The target is the ubiquitin-like domain of the protein DNA-DAMAGE INDUCIBLE 1 from Arabidopsis thaliana: MRITVMTAGEQIITLDVDSQETVENVKALLEVESNVPIQQQQLLYNGNEMGNSDKLSALGVKDDDLLMMMVSNASS
The starting binder is a nanobody, its residues numbered straight along the chain: QVQLVESGGGSVQAGGSLRLSCAASGTTSNIAVRGWFRQAPGKEREGVAALWLANGNIYYADSVKGRFTVSLDNAKNTVYLQMNSLKPEDTALYYCAAFALYRYGDLPPKVKVYWGQGTQVTVSA

Backbone model:
């Protein structure tokens, strides 16, 4: 499925991932694309934080959905 | 198309409170998220809080959770950030932002981000 991730730095990243993909693996892809370290990434879906071990399908993420990346100065 | 004007910044002693305001004008019908960000000297800009307009869900950064509250006045098209129990580490330039979402058929959504001018918050020990 295709998802779009928006960042506060106005970067828009489109990923093609499996619905069974974990949030941790999505963060790893985003680190490559955005240069934001995984531990500084907080991913949000509809205002809710996404846990690293959660699967995208378990959070209800669907094709063409929008995620938001917040950057934190504190590590998780 | 969207203009954001922040107000309410200032100096306060630790333990104090401030309320920031972010008035939006222009074409706001496509705004999906209204948010607050901050940048302290020598640090990267970080997310503080964000309001998803469609469902009312609010994200708070762990560093501000329980102390900061976001609210919306629809009549004034204004988002507030109530900051309580302020600490010196909350000292930063605070920005409001609006995230506009545009969908074009089966294409990926487009996002535009509008920023306010920033308002300084200084918390002394």
């Amino acid at each position: 499925m295709r998802i779009t991730v928006m960042t506060a730095g106005e970067q828009i990243i489109t990923l093609d991932v499996d619905s069974q993909e974990t949030v941790e693996n999505v963060k790893a892809l985003l680190e490559v694309e955005s240069n934001v370290p995984i531990q500084q990434q907080q991913l949000l879906y509809n205002g809710n934080e996404m846990g690293n071990s959660d699967k995208l399908s378990a959070l209800g993420v669907k094709d063409d959905d929008l995620l938001m990346m917040m950057v934190s100065n504190a590590s998780s | 198309q969207v203009q954001l004007v922040e107000s309410g910044g200032g100096s306060v002693q630790a333990g104090g409170s401030l309320r920031l305001s972010c008035a939006a004008s222009g074409t706001t019908s496509n705004i999906a998220v209204r948010g607050w960000f901050r940048q302290a000297p020598g640090k990267e800009r970080e997310g503080v809080a964000a309001l998803w307009l469609a469902n009312g869900n609010i994200y708070y950064a762990d560093s501000v959770k329980g102390r900061f509250t976001v609210s919306l006045d629809n009549a004034k098209n204004t988002v507030y950030l109530q900051m309580n129990s302020l600490k010196p580490e909350d000292t930063a330039l605070y920005y409001c932002a609006a995230f506009a979402l545009y969908r074009y058929g089966d294409l990926p959504p487009k996002v535009k981000v509008y920023w306010g001018q920033g308002t300084q918050v200084t918390v002394s020990a």
Every structure and every verdict on binding here is computed, and none has been measured.

Let's begin with K110E, which turns a positive side chain negative in CDR3, the binder's longest loop. Lys110 has no steady contact with the target. In which direction does K110E push predicted binding? Nowhere, or nearly so; it stays put, and the working design is unchanged. Glu110 finds no steady partner either, though the binder's Val113 loses its contact with the target's Glu10. Probably the charge matters little because nothing on the target lies close enough to feel it.

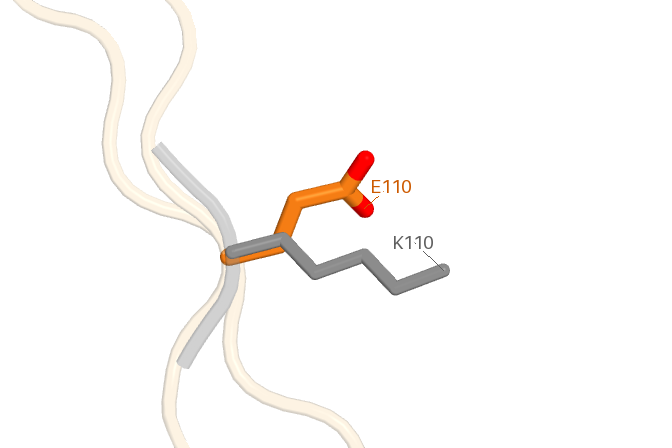
K110E, with the old side chain gray and the new one orange; the target's residues, blue in these views, are all too far away to be drawn. The close-ups each come from a single predicted structure, whose polar contacts are dashed; only those that persist from model to model count as bonds in the text.

Next, two replacements at once: W52I+V113N. Trp52, in CDR2, lies against the target's Leu44, Asn46, Gly47 and Met68, while Val113, in CDR3, rests on Glu10. I'm curious whether you think this candidate is predicted to hold the target more firmly than the working design does. No, far less firmly. The model no longer settles on a trustworthy placement, so there are no new contacts to read. Losing the broad aromatic surface of Trp52 may be to blame, but Val113 changed too, and the pair can't be separated here.

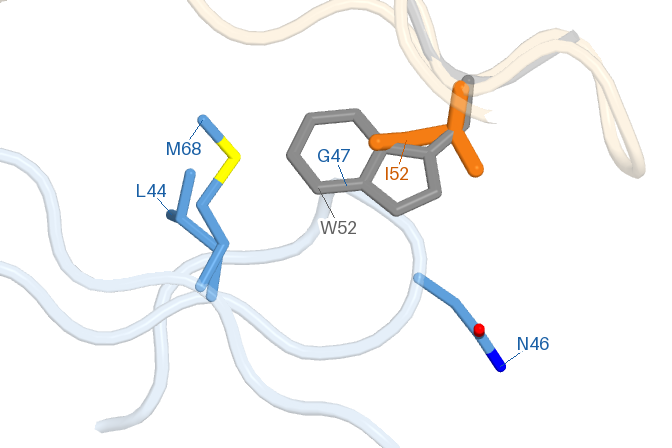
W52I laid onto the earlier design's pose, with the target's Leu44, Asn46, Gly47 and Met68.

So what if position 52 changes alone? W52M swaps the same Trp, with the same four target neighbors, for a long, flexible, greasy side chain. Tell me, does it compromise predicted binding? Yes, badly, and the working design keeps its Trp. Again the model offers no dependable pose. This time one replacement carries the whole result, and it suggests that being hydrophobic isn't enough here: Met lacks the flat aromatic face that Trp lays over this patch.

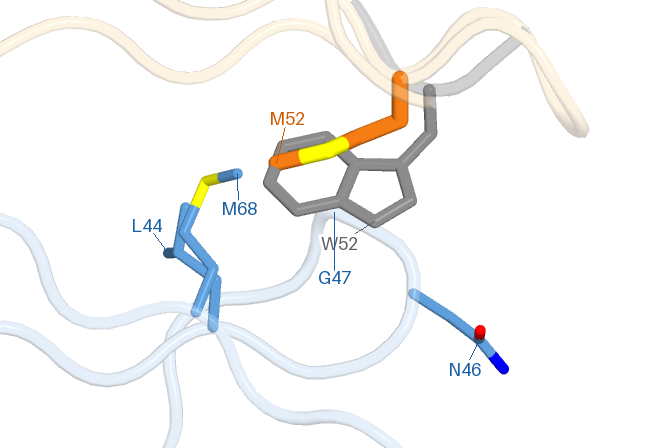
W52M beside the target's Leu44, Asn46, Gly47 and Met68.

Now consider Y59F+V111P. Tyr59, in CDR2, hydrogen-bonds to the target's Gln42 and lies on Leu44 and Met70; Val111, in CDR3, sits against Met6 and Ile12. Which way is predicted binding pushed? Neither way to speak of, so both old residues stay. Phe59 still covers Gln42, Leu44 and Met70, and Pro111 reaches Thr4 as well as Met6 and Ile12. The pose shifts: the binder's Arg45 gains a salt bridge with Glu10, while the backbone hydrogen bonds from Glu44 to Asn73 and between Gly47 and Val71 disappear. Perhaps these gains and losses roughly cancel.

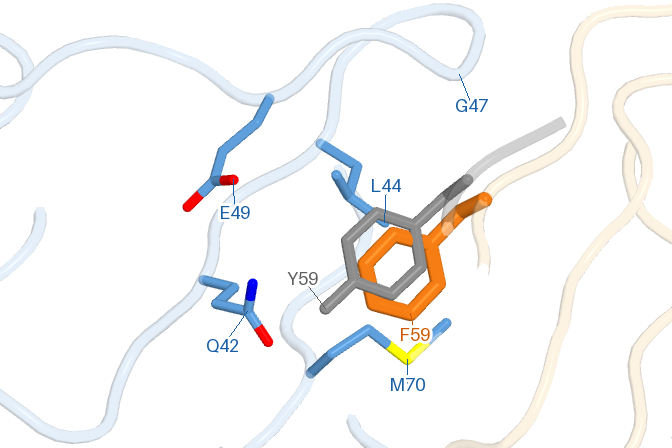
Y59F near the target's Gln42, Leu44, Gly47, Glu49 and Met70.

Here is Y59F again with a different partner: Y59F+L107G. Tyr59 has the contacts just described, and Leu107, in CDR3, only grazes the target's Arg2. Would you expect this candidate to be modelled as binding more firmly than the working design? It isn't; the two come out about level, and nothing is carried forward. Phe59 keeps its hydrophobic neighbors, and Gly107 makes only slight contact with Arg2 and Asp64. The binder's Lys65 does lose its salt bridge with Glu49. The likely reason for the tie is that Phe keeps the aromatic ring, and Leu107 was contributing little.

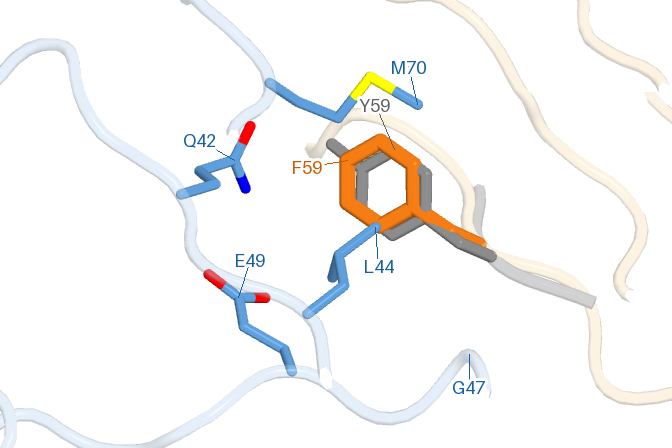
Y59F, from the candidate that also carries L107G, near the target's Gln42, Leu44, Gly47, Glu49 and Met70.

If Phe can stand in for Tyr59, can another hydrophobic residue? Y59L keeps the grease but drops the ring, at the spot that touches Gln42, Leu44 and Met70. Does that compromise predicted binding? Yes, severely, and Tyr59 remains. No reliable pose emerges, so no new contacts can be described. Since this replacement stands alone, the inference is fairly direct: the site seems to need an aromatic ring, not just a hydrophobic side chain.

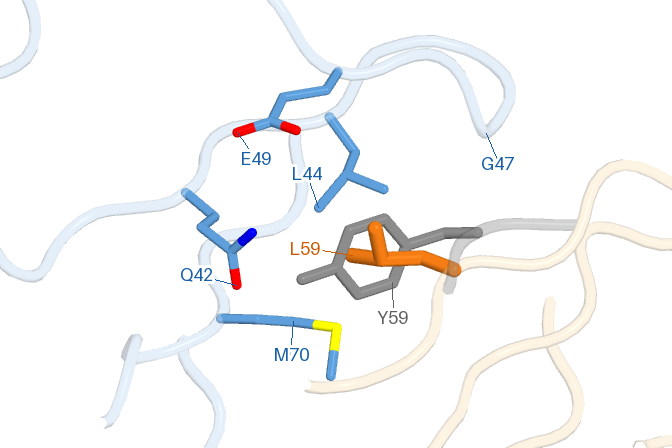
Y59L near the target's Gln42, Leu44, Gly47, Glu49 and Met70.

Take three together: W52N+P108D+P109R. Trp52 covers Leu44, Asn46, Gly47 and Met68; in CDR3, Pro108 lightly meets Thr4 and Thr14, and Pro109 rests on Thr4. In which direction does predicted binding move? Sharply downward, and the working design stands. The model can't place this binder with any assurance. Replacing Trp52 with small, polar Asn probably hurts, given what W52M did alone, but the shares of the two proline replacements remain unknown.

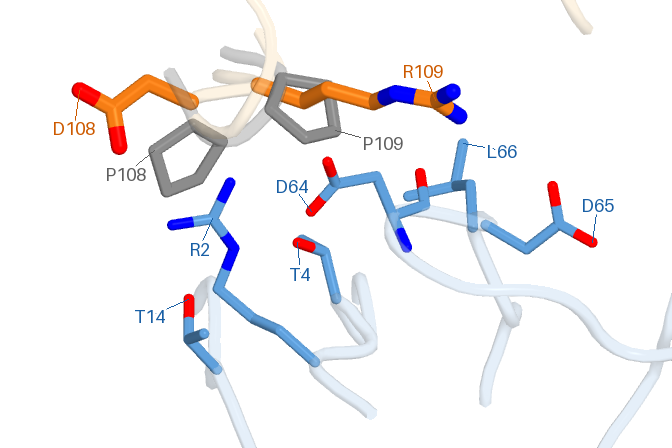
P108D and P109R laid onto the earlier design's pose, with the target's Arg2, Thr4, Thr14, Asp64, Asp65 and Leu66.

What about N55K+P108T? The side chain of Asn55, in CDR2, hydrogen-bonds to the backbone of the target's Asn46, and Pro108 again lightly meets Thr4 and Thr14. I'd welcome your view: is the target predicted to be held more firmly? No, less firmly, so Asn55 and Pro108 stay. Thr108 gains a hydrogen bond to Arg2, but Lys55 has no steady contact, and the backbone links from Glu44 to Asn73 and between Gly47 and Val71 are gone. The lost hydrogen bond at 55 may well outweigh the new one at 108, though the two were never tested apart.

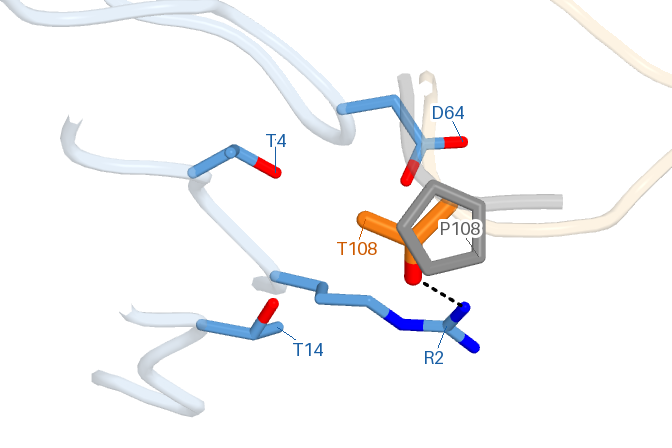
P108T near the target's Arg2, Thr4, Thr14 and Asp64.

Now three charged residues arrive together: Y59D+F99R+P109E. Tyr59 touches Gln42, Leu44 and Met70; Phe99, in CDR3, lies on Met68; Pro109 rests on Thr4. Tell me whether this compromises predicted binding. It does, heavily, and none of the three is kept. No believable pose comes back. A plausible reason is that charges at 59 and 99 would face hydrophobic target residues, but the result belongs to the trio, not to any one member.

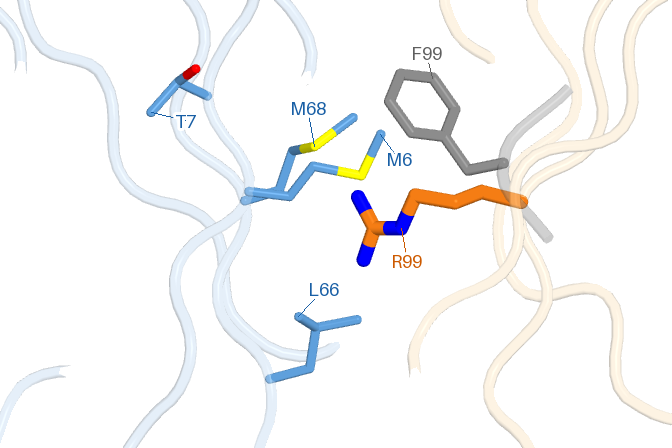
F99R near the target's Met6, Thr7, Leu66 and Met68.

A subtler replacement: L101V, which trims a hydrophobic side chain in CDR3. Leu101 rests on the target's Leu66. Which way does it push predicted binding? Upward, by a clear margin, and Val101 joins the working design. Yet Val101 touches the same Leu66, with no other contact change to point to. The contacts therefore don't explain the gain; perhaps the smaller side chain simply fits better.

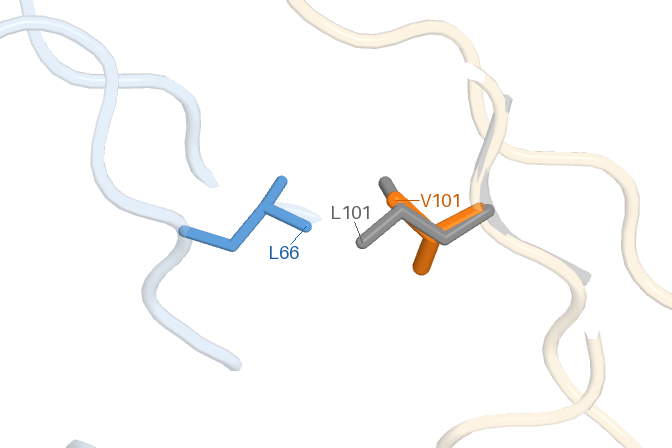
L101V against the target's Leu66.

With Val101 in place, return to Leu107, which grazes Arg2. L107R puts a long positive side chain there. Do you think the computed complex holds more firmly than the working design? No, just about as firmly, so Leu107 stays. Arg107 makes only light contact with Arg2 and Asp64. One possible reading is that its charge is drawn to negative Asp64 but repelled by positive Arg2.

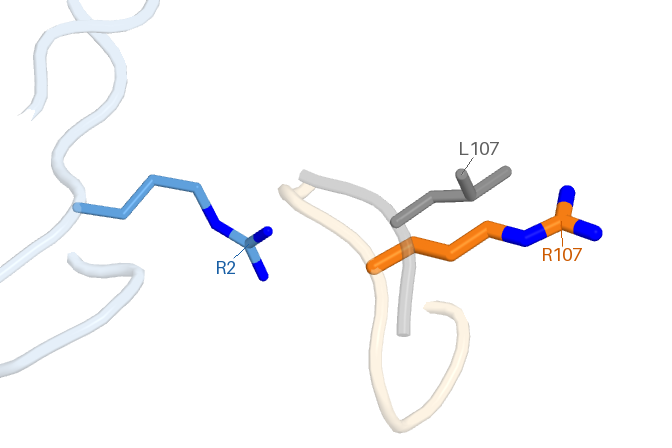
L107R near the target's Arg2.

Next comes W52Y+D106G. Trp52 still covers Leu44, Asn46, Gly47 and Met68, and Asp106, in CDR3, makes a backbone hydrogen bond to Arg2. Does this pair compromise predicted binding? It doesn't; it clearly strengthens it, and both replacements are carried forward. Tyr52 meets the same four target residues, while Gly106 has only a light touch on Arg2. The binder's Val33, in CDR1, now reaches Met68. The retained ring at 52 probably helps keep that patch covered, but the gain can't be divided between the two replacements.

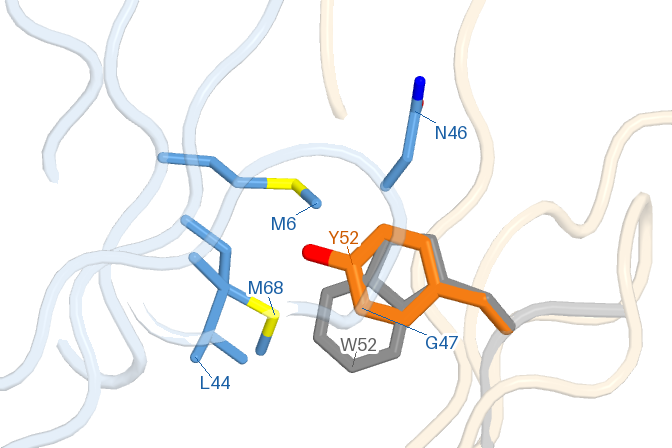
W52Y near the target's Met6, Leu44, Asn46, Gly47 and Met68.

On this new background, try F99L+G106T. Phe99 now lies on both Met6 and Met68, and Gly106 lightly touches Arg2. Where does predicted binding go? A long way down, so Phe99 and Gly106 stay. Leu99 keeps Met6 but not Met68, and Val101 loses Leu66. Thr106 adds only a slight touch on Asp64, even as Tyr59 gains a hydrogen bond to Gln42 and Val113 reaches Met6. Leu is smaller than Phe and has no ring, which may explain the thinner cover, but Thr106 could share the blame.

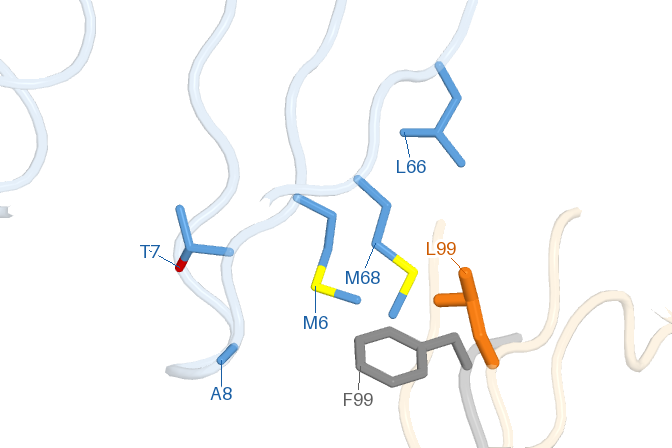
F99L near the target's Met6, Thr7, Ala8, Leu66 and Met68.

Consider Y59D+F99M. In the working design Tyr59 lies on Gln42, Leu44 and Met70, and Phe99 on Met6 and Met68. Would you predict a firmer hold? The model says the opposite, far less firm, and both aromatics remain. It finds no convincing pose. Asp59 would set a negative charge among hydrophobic neighbors, a likely problem, though the effect of Met99 can't be told apart from it.

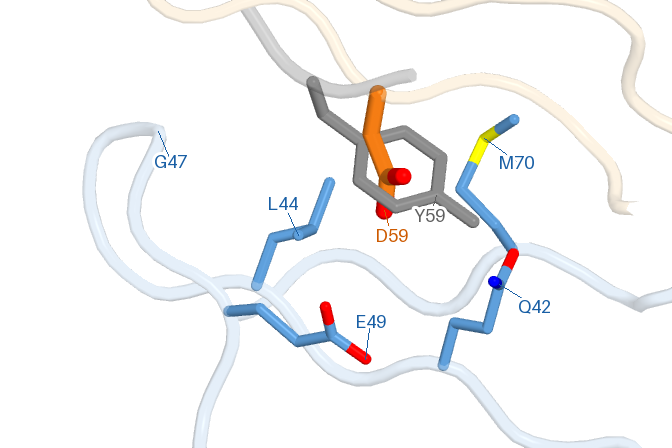
Y59D near the target's Gln42, Leu44, Gly47, Glu49 and Met70.

Now Y59F+L107R+P109K, of which the first two have been met before. Tyr59 covers Gln42, Leu44 and Met70; Leu107 lightly touches Arg2 and Asp64; Pro109 rests on Thr4. Is predicted binding compromised? No, it is plainly strengthened, and all three move into the working design. Phe59 adds Glu49 to its neighbors, and Arg107 forms a salt bridge with Asp64 despite lying near the like-charged Arg2. Lys109 just brushes Ile12, while Pro108 now rests on Thr4 and Leu66. The opposite charges of Arg107 and Asp64 may help, but the credit stays with the trio.

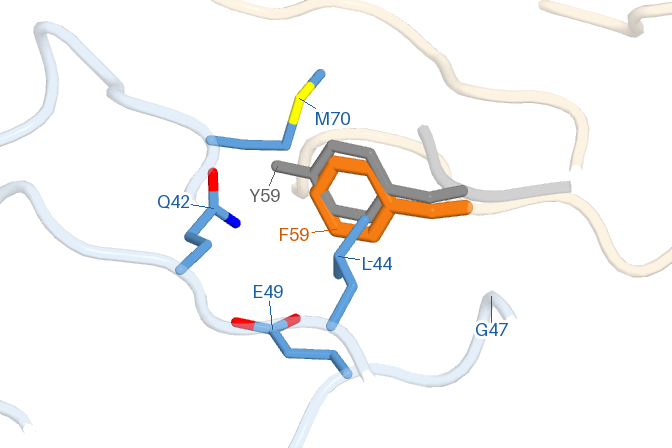
Y59F, from the candidate that also carries L107R and P109K, near the target's Gln42, Leu44, Gly47, Glu49 and Met70.

That invites a test of charge: R107D. Arg107 has its salt bridge with Asp64 and sits close to Arg2. Which way does reversing the charge send predicted binding? Downward, plainly though not drastically, so Arg107 stays. Asp107 swaps partners, forming a salt bridge with Arg2 but now sitting near the like-charged Asp64. The likely inference is that the new attraction doesn't make up for the lost one and the added repulsion.

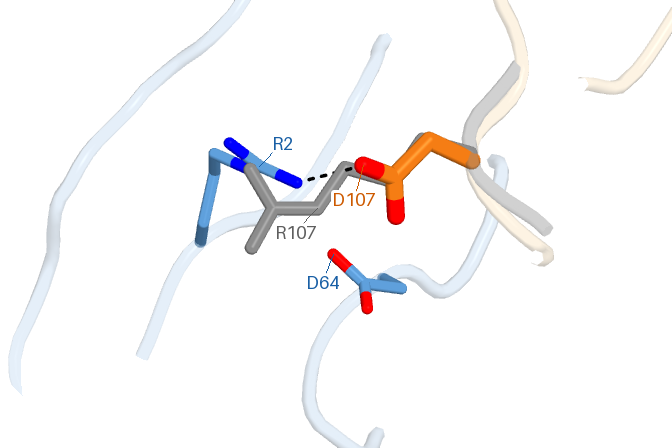
R107D between the target's Arg2 and Asp64.

And P108A, which shrinks a CDR3 side chain lying on Thr4 and Leu66? Is the target predicted to be bound more firmly than in the working design? No, about as firmly, and Pro108 is kept. Ala108 still meets Leu66 but gives up Thr4, while Arg107 now lies against Arg2. The retained contact with Leu66 may be enough to hold things level.

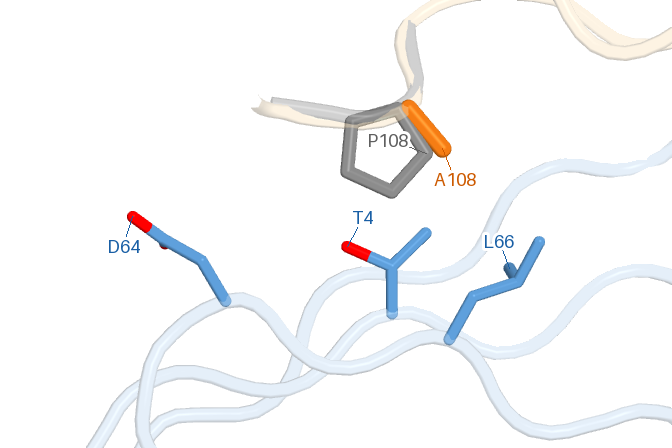
P108A near the target's Thr4, Asp64 and Leu66.

The working design at this point is the best of all, predicted to bind far better than the start, and it carries W52Y, Y59F, L101V, D106G, L107R and P109K: QVQLVESGGGSVQAGGSLRLSCAASGTTSNIAVRGWFRQAPGKEREGVAALYLANGNIFYADSVKGRFTVSLDNAKNTVYLQMNSLKPEDTALYYCAAFAVYRYGGRPKKVKVYWGQGTQVTVSA

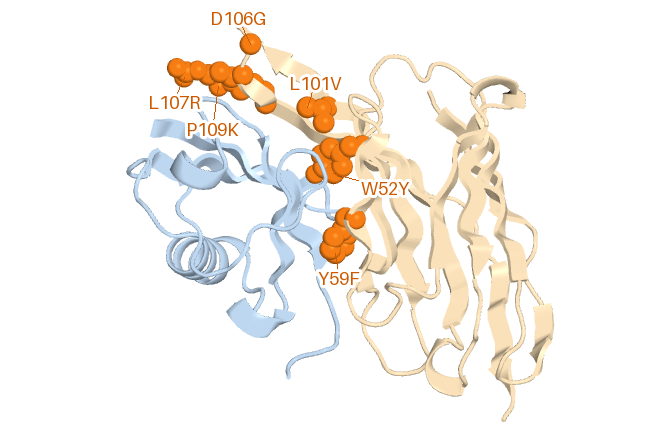
The whole final complex, with the target pale blue, the binder pale orange and the side chains that differ from the start shown as orange spheres.

What, then, does this target want from a binder? The predictions favor aromatic rings over its hydrophobic strands. Position 52 needs a ring over Leu44, Asn46, Gly47 and Met68: Trp and Tyr both serve, while Met alone fails. Position 59 needs one over Leu44 and Met70: Tyr or Phe will do, Leu alone will not, and Asp appears only in failing combinations. Phe99, over Met6 and Met68, looks worth keeping, though its replacements never failed alone.

Around these rings, smaller fitted side chains do the work. Val is favored over Leu at 101, beside Leu66. At 108, Pro and Ala are about equal. Asn55 is best kept for its hydrogen bond to the backbone of Asn46, with some doubt, since its loss was tested only alongside another change.

At the edge, charge should suit the neighbors. Arg107 is favored over Asp beside Asp64, although Arg gave no gain when it first replaced Leu by itself. Lys109 and Gly106 arrived in successful groups, so their own value is unsettled. What the predictions advise against most clearly is giving up the rings at 52 and 59, even for other hydrophobic side chains.